# Interface mutations in a minibinder against an FeS cluster biogenesis protein

Target sequence: MDIQVSKEAAKWYKNELDLEKNETYIRFFVRYGGFGGNIPGFSLGVSKDEPVEVHASKEVENITFYVEEKDAWYFEDNDLKIKFSRKKQEPEIAYEQRR

Starting binder sequence: SLLELAEKLLENVFTLSPEEKYSMLKEMAEAAKGSRFEDILNNLLEAFYEGHIKQGIVSEELDKFLAAILEYLIRKIKEAQ

The target was an FeS cluster biogenesis domain-containing protein from Bacillota, and the binder was an 81-residue minibinder. All structures and effects on binding were computed, and none was measured.

The target's site comprised the strand residues Tyr32 and Phe42, a helix bearing Trp73, and neighbouring loops. In the starting design, binder helix 3 lay against these aromatic side chains. Helix 4 also met Tyr32 and Phe42, followed the glycine-rich loop from Gly33 to Gly41, and reached target Glu76. Each trial compared one mutation with the parent, the best design up to that point.

## Trial 1: methionine in place of Ile40

The binder bearing methionine in place of Ile40 was predicted to outperform the parent. Both side chains rested against target Phe42 and Trp73, while binder Phe65 lost contact with target Gly41. The flexible, unbranched methionine may have fitted the aromatic rings more closely. Met40 was carried forward.

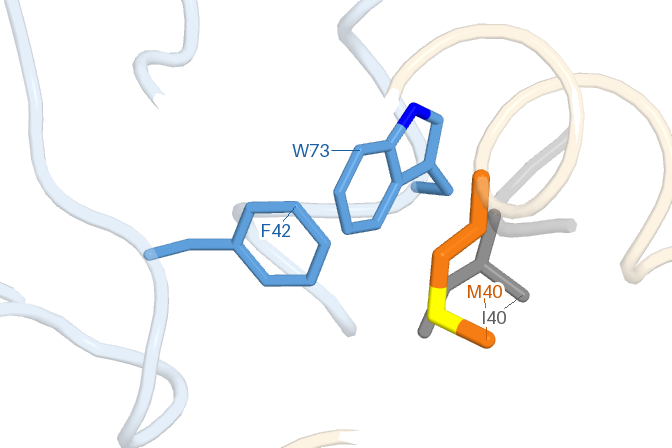
Methionine (orange) in place of Ile40 (gray), with target Phe42 and Trp73 in blue. Throughout, dashed lines are the polar contacts of just the one model drawn; the description keeps to bonds found in a majority of the models.

## Trial 2: arginine in place of Asp39

With arginine in place of Asp39, predicted binding was essentially unaltered. Arginine kept the contact with target Lys70, reached Trp73 and hydrogen-bonded to the backbone of Glu69, and binder Ala68 met target Phe35. The cost of ordering a long side chain perhaps offset these additions. Asp39 was retained.

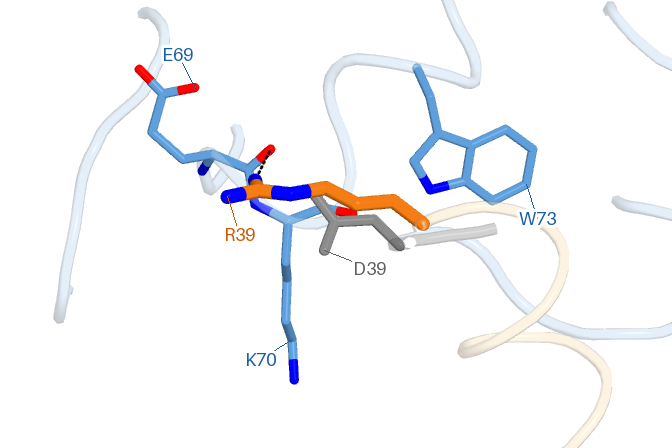
Arginine in place of Asp39, with target Glu69, Lys70 and Trp73.

## Trial 3: isoleucine in place of Gly51

Modelled binding strength with isoleucine in place of Gly51 was higher than for the parent. Glycine had made no stable target contact, whereas isoleucine reached target Tyr32, and binder Ala68 gained contact with target Phe35. Extra nonpolar burial or a steadier helix 3 could explain the gain. Ile51 was kept.

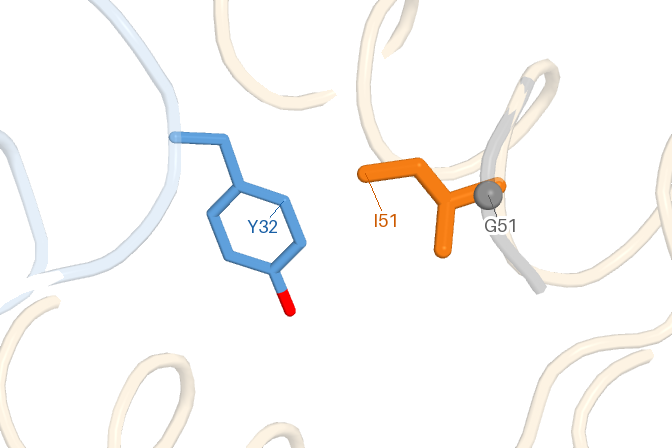
Isoleucine in place of Gly51, with target Tyr32.

## Trial 4: phenylalanine in place of Ile69

For phenylalanine in place of Ile69, binding was expected to be far weaker than the parent's. From helix 4, isoleucine had touched target Tyr32, Gly41 and Phe42, but the ring met only Phe42. Despite new contacts nearby, binder Met40 lost target Phe42, and binder His52 lost a hydrogen bond to target Tyr32. The ring was probably too bulky for this space, and Ile69 stayed.

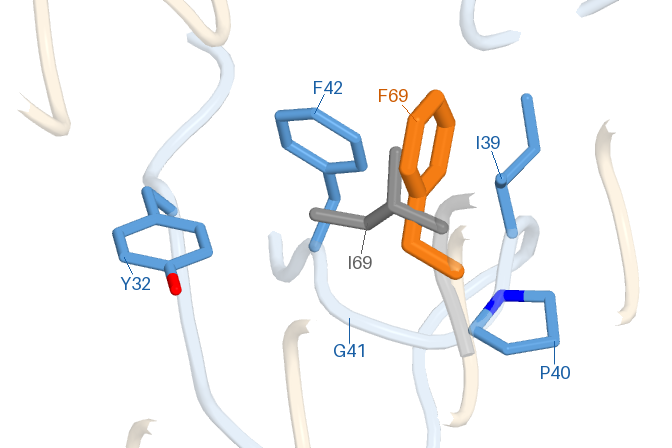
Phenylalanine in place of Ile69, with target Tyr32 and Ile39 to Phe42.

## Trial 5: tryptophan in place of Leu66

The binder bearing tryptophan in place of Leu66 was predicted to fall far short of the parent. This helix 4 leucine had only grazed target Tyr32, and the variant could not be placed reliably on the target. The large indole may have disrupted the binder's own packing. Leu66 was retained.

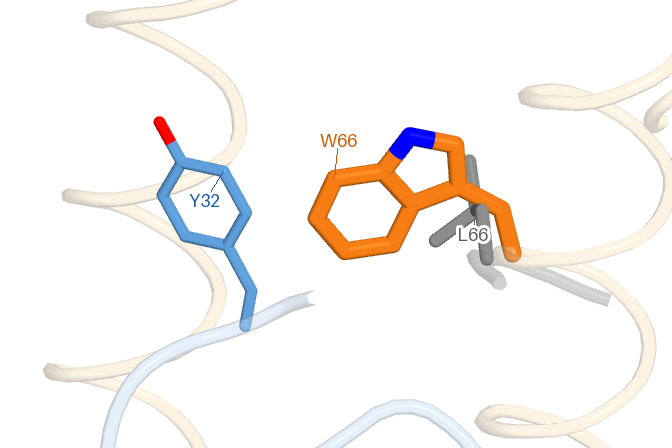
Tryptophan in place of Leu66, with target Tyr32.

## Trial 6: arginine in place of Met40

Following the introduction of arginine in place of Met40, computed binding was reduced. Arginine still lay against target Trp73 but lost Phe42, although binder Tyr72 gained contact with target Pro40. A charged group presumably suited this aromatic patch less well than a thioether. Met40 remained.

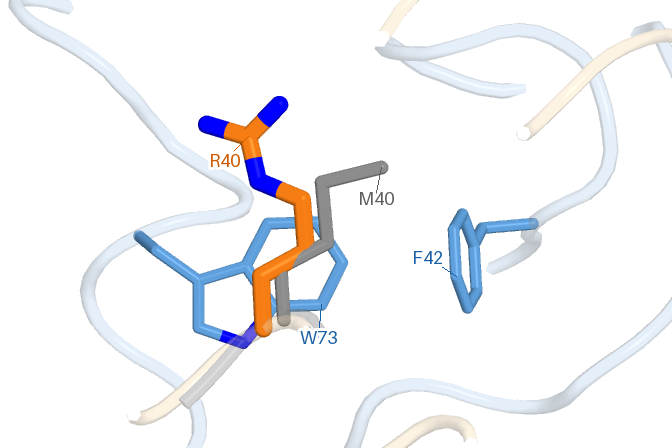
Arginine in place of Met40, with target Phe42 and Trp73.

## Trial 7: leucine in place of Ala47

Predicted binding strength with leucine in place of Ala47 was lower than for the parent. Either residue touched target Tyr32 from helix 3, and binder Leu44 and His52 gained contacts with target Phe42 and Tyr32, respectively. These contacts did not explain the loss, though leucine's branched end may have fitted awkwardly. The mutation was dropped.

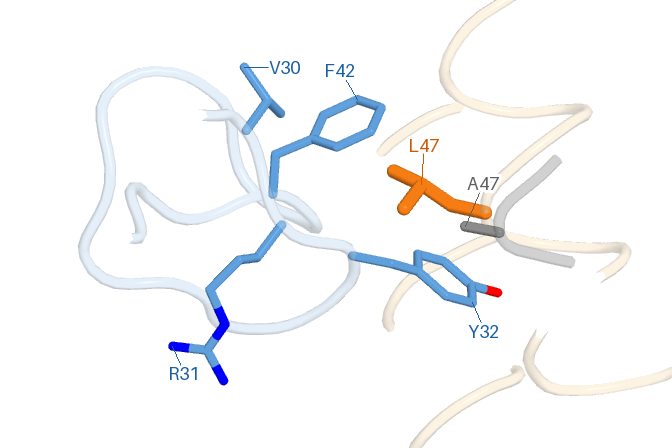
Leucine in place of Ala47, with target Val30, Arg31, Tyr32 and Phe42.

## Trial 8: glutamine in place of Met40

For glutamine in place of Met40, binding was expected to be much weaker than the parent's. Contact with target Trp73 survived, but that with Phe42 disappeared, as did the hydrogen bond from the backbone of binder Leu62 to target Tyr32. Because glutamine resembles methionine in size, polarity was the likelier cause. The parent stood.

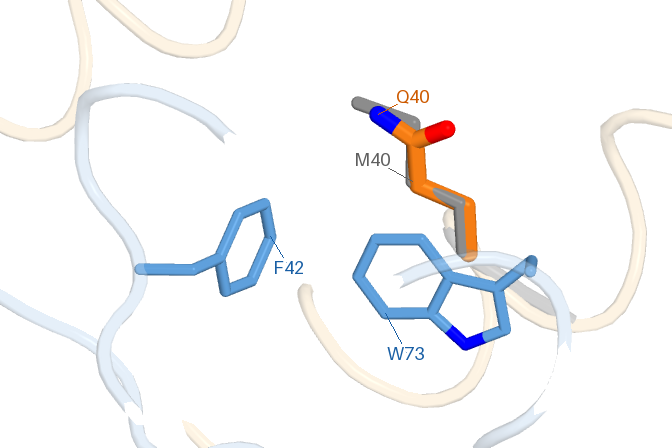
Glutamine in place of Met40, with target Phe42 and Trp73.

## Trial 9: aspartate in place of Phe65

The binder bearing aspartate in place of Phe65 was predicted to perform like the parent. The helix 4 ring had covered target Gly33, Gly34 and Phe35, whereas aspartate touched Gly33 and Gly41. Binder Ala68 lost target Phe35, but binder Asn43 hydrogen-bonded to target Asp71, and binder His52 and Leu62 settled against target Tyr32. These shifts may have balanced out. Phe65 was kept.

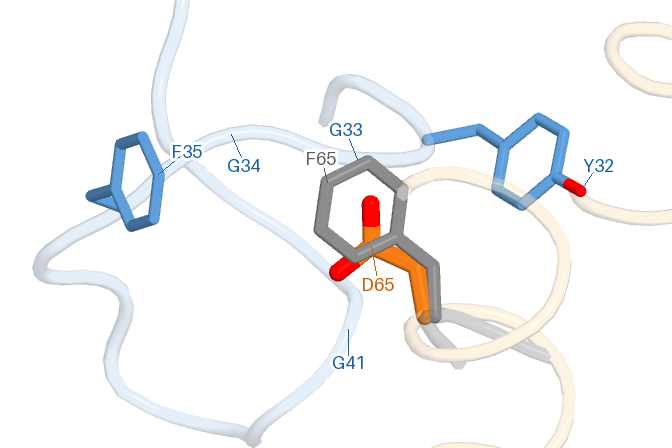
Aspartate in place of Phe65, with target Tyr32 to Phe35 and Gly41.

## Trial 10: glutamate in place of Met40

With glutamate in place of Met40, modelled binding was sharply reduced. No trustworthy arrangement of the complex emerged, so new contacts could not be assigned. Burying a carboxylate against target Phe42 and Trp73, where methionine had rested, would probably carry a heavy desolvation cost. The mutation was discarded.

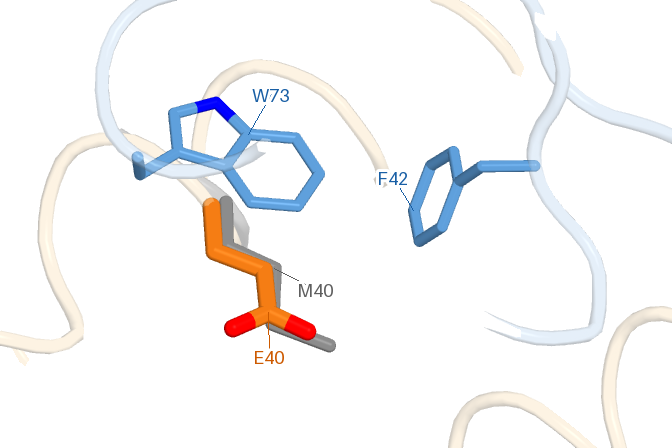
Glutamate in place of Met40, with target Phe42 and Trp73.

## Trial 11: asparagine in place of Ala47

Computed binding strength with asparagine in place of Ala47 exceeded the parent's. The residue still touched target Tyr32, binder His52 came to rest on the same ring, and binder Phe65 regained target Gly41. Since the similarly sized leucine had fared poorly, the flat, polar amide may have suited this spot, although it gained no hydrogen bond to the target. Asn47 was carried forward.

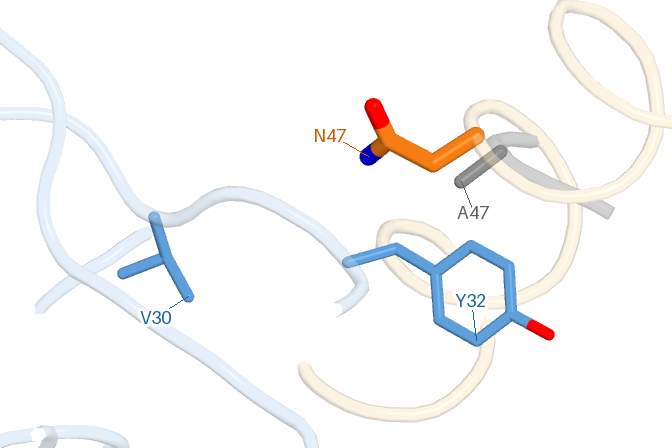
Asparagine in place of Ala47, with target Val30 and Tyr32.

## Trial 12: serine in place of Leu45

For serine in place of Leu45, binding was expected to be on par with the parent's. Neither residue made lasting contact with the target from this helix 3 position, which probably explained the tolerance. Binder Tyr72 lost its close packing against target Glu76 without evident cost. Leu45 stayed.

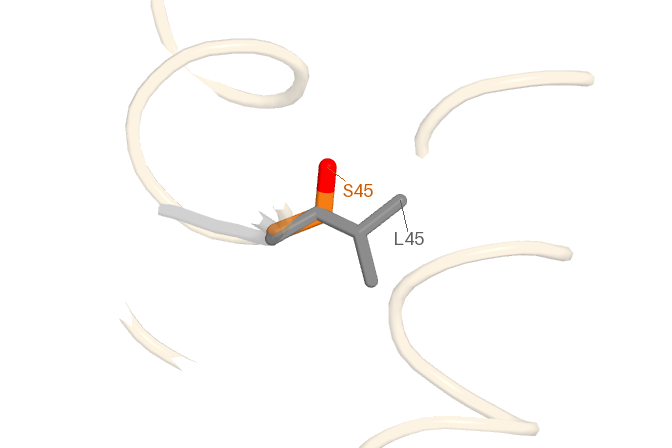
Serine in place of Leu45, with no target residue near enough to be drawn.

## Trial 13: arginine in place of Tyr72

The binder bearing arginine in place of Tyr72 was predicted to underperform the parent. Arginine preserved the contact with target Ile39 and replaced tyrosine's packing and hydrogen bond to Glu76 with a salt bridge. However, binder Lys76, a turn further along helix 4, lost its own bridge to that glutamate, and binder His52 lost its packing against target Tyr32. The two cations may have competed for one carboxylate. Tyr72 was retained.

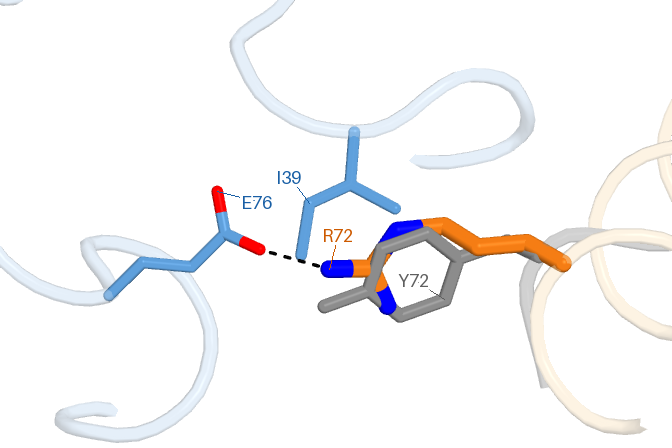
Arginine in place of Tyr72, with target Ile39 and Glu76.

## Trial 14: arginine in place of Leu62

Following the introduction of arginine in place of Leu62, predicted binding was enhanced. The hydrogen bond from this helix 4 residue's backbone to target Tyr32 persisted, while the new side chain lay along the tyrosine and hydrogen-bonded to its backbone. This apparently outweighed the lost contacts of binder Ile51 with target Tyr32 and binder Phe65 with target Gly41. Arg62 was adopted.

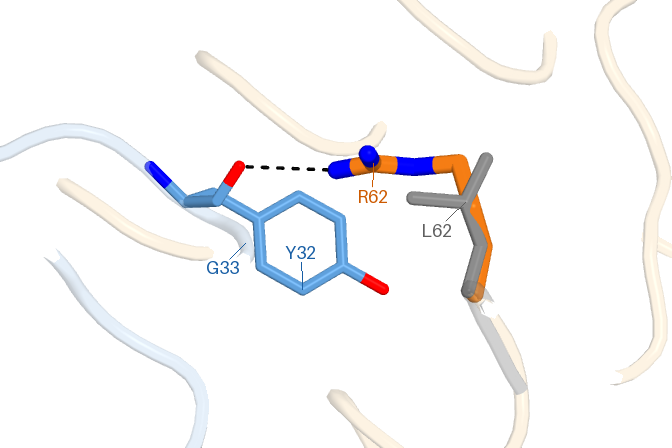
Arginine in place of Leu62, with target Tyr32 and Gly33.

## Trial 15: tyrosine in place of Phe48

Modelled binding strength with tyrosine in place of Phe48 was about level with the parent's. Both rings leaned on target Tyr32 from helix 3, and the added hydroxyl seemed to find no partner on the target. Phe48 was kept.

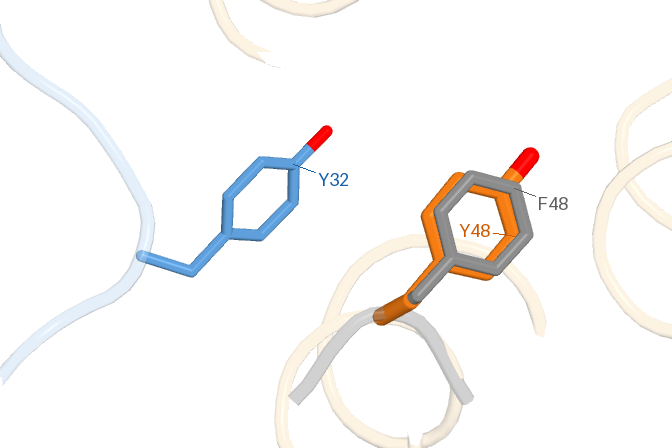
Tyrosine in place of Phe48, with target Tyr32.

## Trial 16: threonine in place of Ala68

For threonine in place of Ala68, binding was expected to resemble the parent's. Both residues touched target Phe35 and Pro40, although binder His52 lost its packing against target Tyr32. The loop apparently accommodated a slightly larger helix 4 residue without benefit. Ala68 remained.

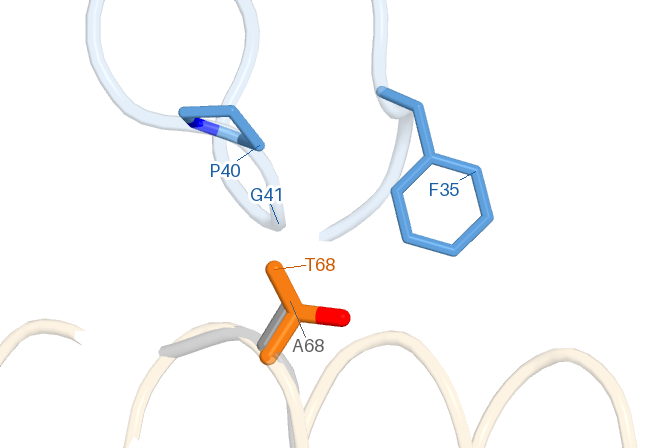
Threonine in place of Ala68, with target Phe35, Pro40 and Gly41.

## Trial 17: methionine in place of Asp39

The binder bearing methionine in place of Asp39 was predicted to perform much like the parent. Aspartate had touched target Lys70 and Trp73, whereas methionine met only Lys70. Together with the arginine result, this suggested that charge mattered little at this helix 3 position. Asp39 was retained.

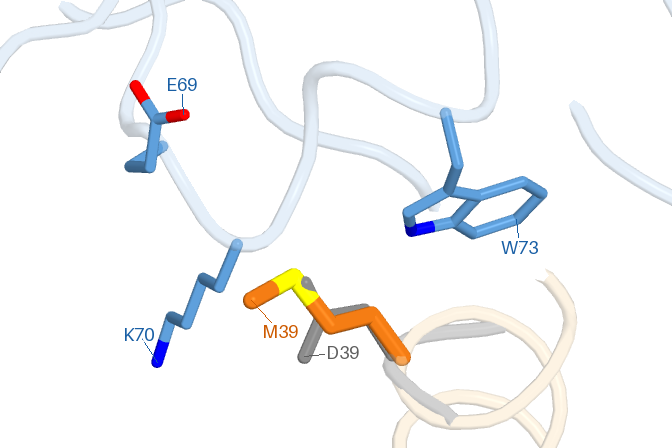
Methionine in place of Asp39, with target Glu69, Lys70 and Trp73.

## The design combining Met40, Asn47, Ile51 and Arg62

The best design overall had the sequence: SLLELAEKLLENVFTLSPEEKYSMLKEMAEAAKGSRFEDMLNNLLENFYEIHIKQGIVSEERDKFLAAILEYLIRKIKEAQ

It was predicted to bind far better than the starting design, and its interface was modelled with confidence.

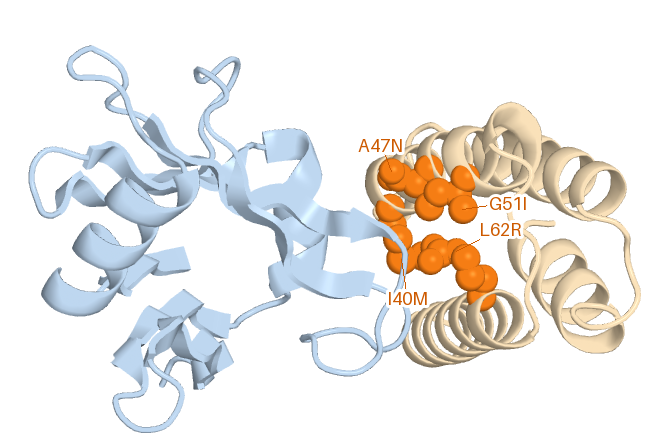
The final complex, with the target in pale blue, the binder in pale orange and side chains differing from the start as orange spheres.

The predictions favored a binder that surrounded target Tyr32 and presented nonpolar side chains to Phe42 and Trp73. On the binder, this meant flexible methionine at position 40, compact isoleucine at 69, a small amide at 47, isoleucine over glycine at 51, and arginine at 62 to reach the target backbone. Binder Tyr72 and Lys76 provided the preferred pairing with target Glu76. Binder positions 39, 45, 48, 65 and 68 tolerated the replacements tried.

The predictions argued against polar or charged residues at binder position 40, large aromatic rings at 66 or 69, leucine at 47, and a second cation at 72 beside Lys76.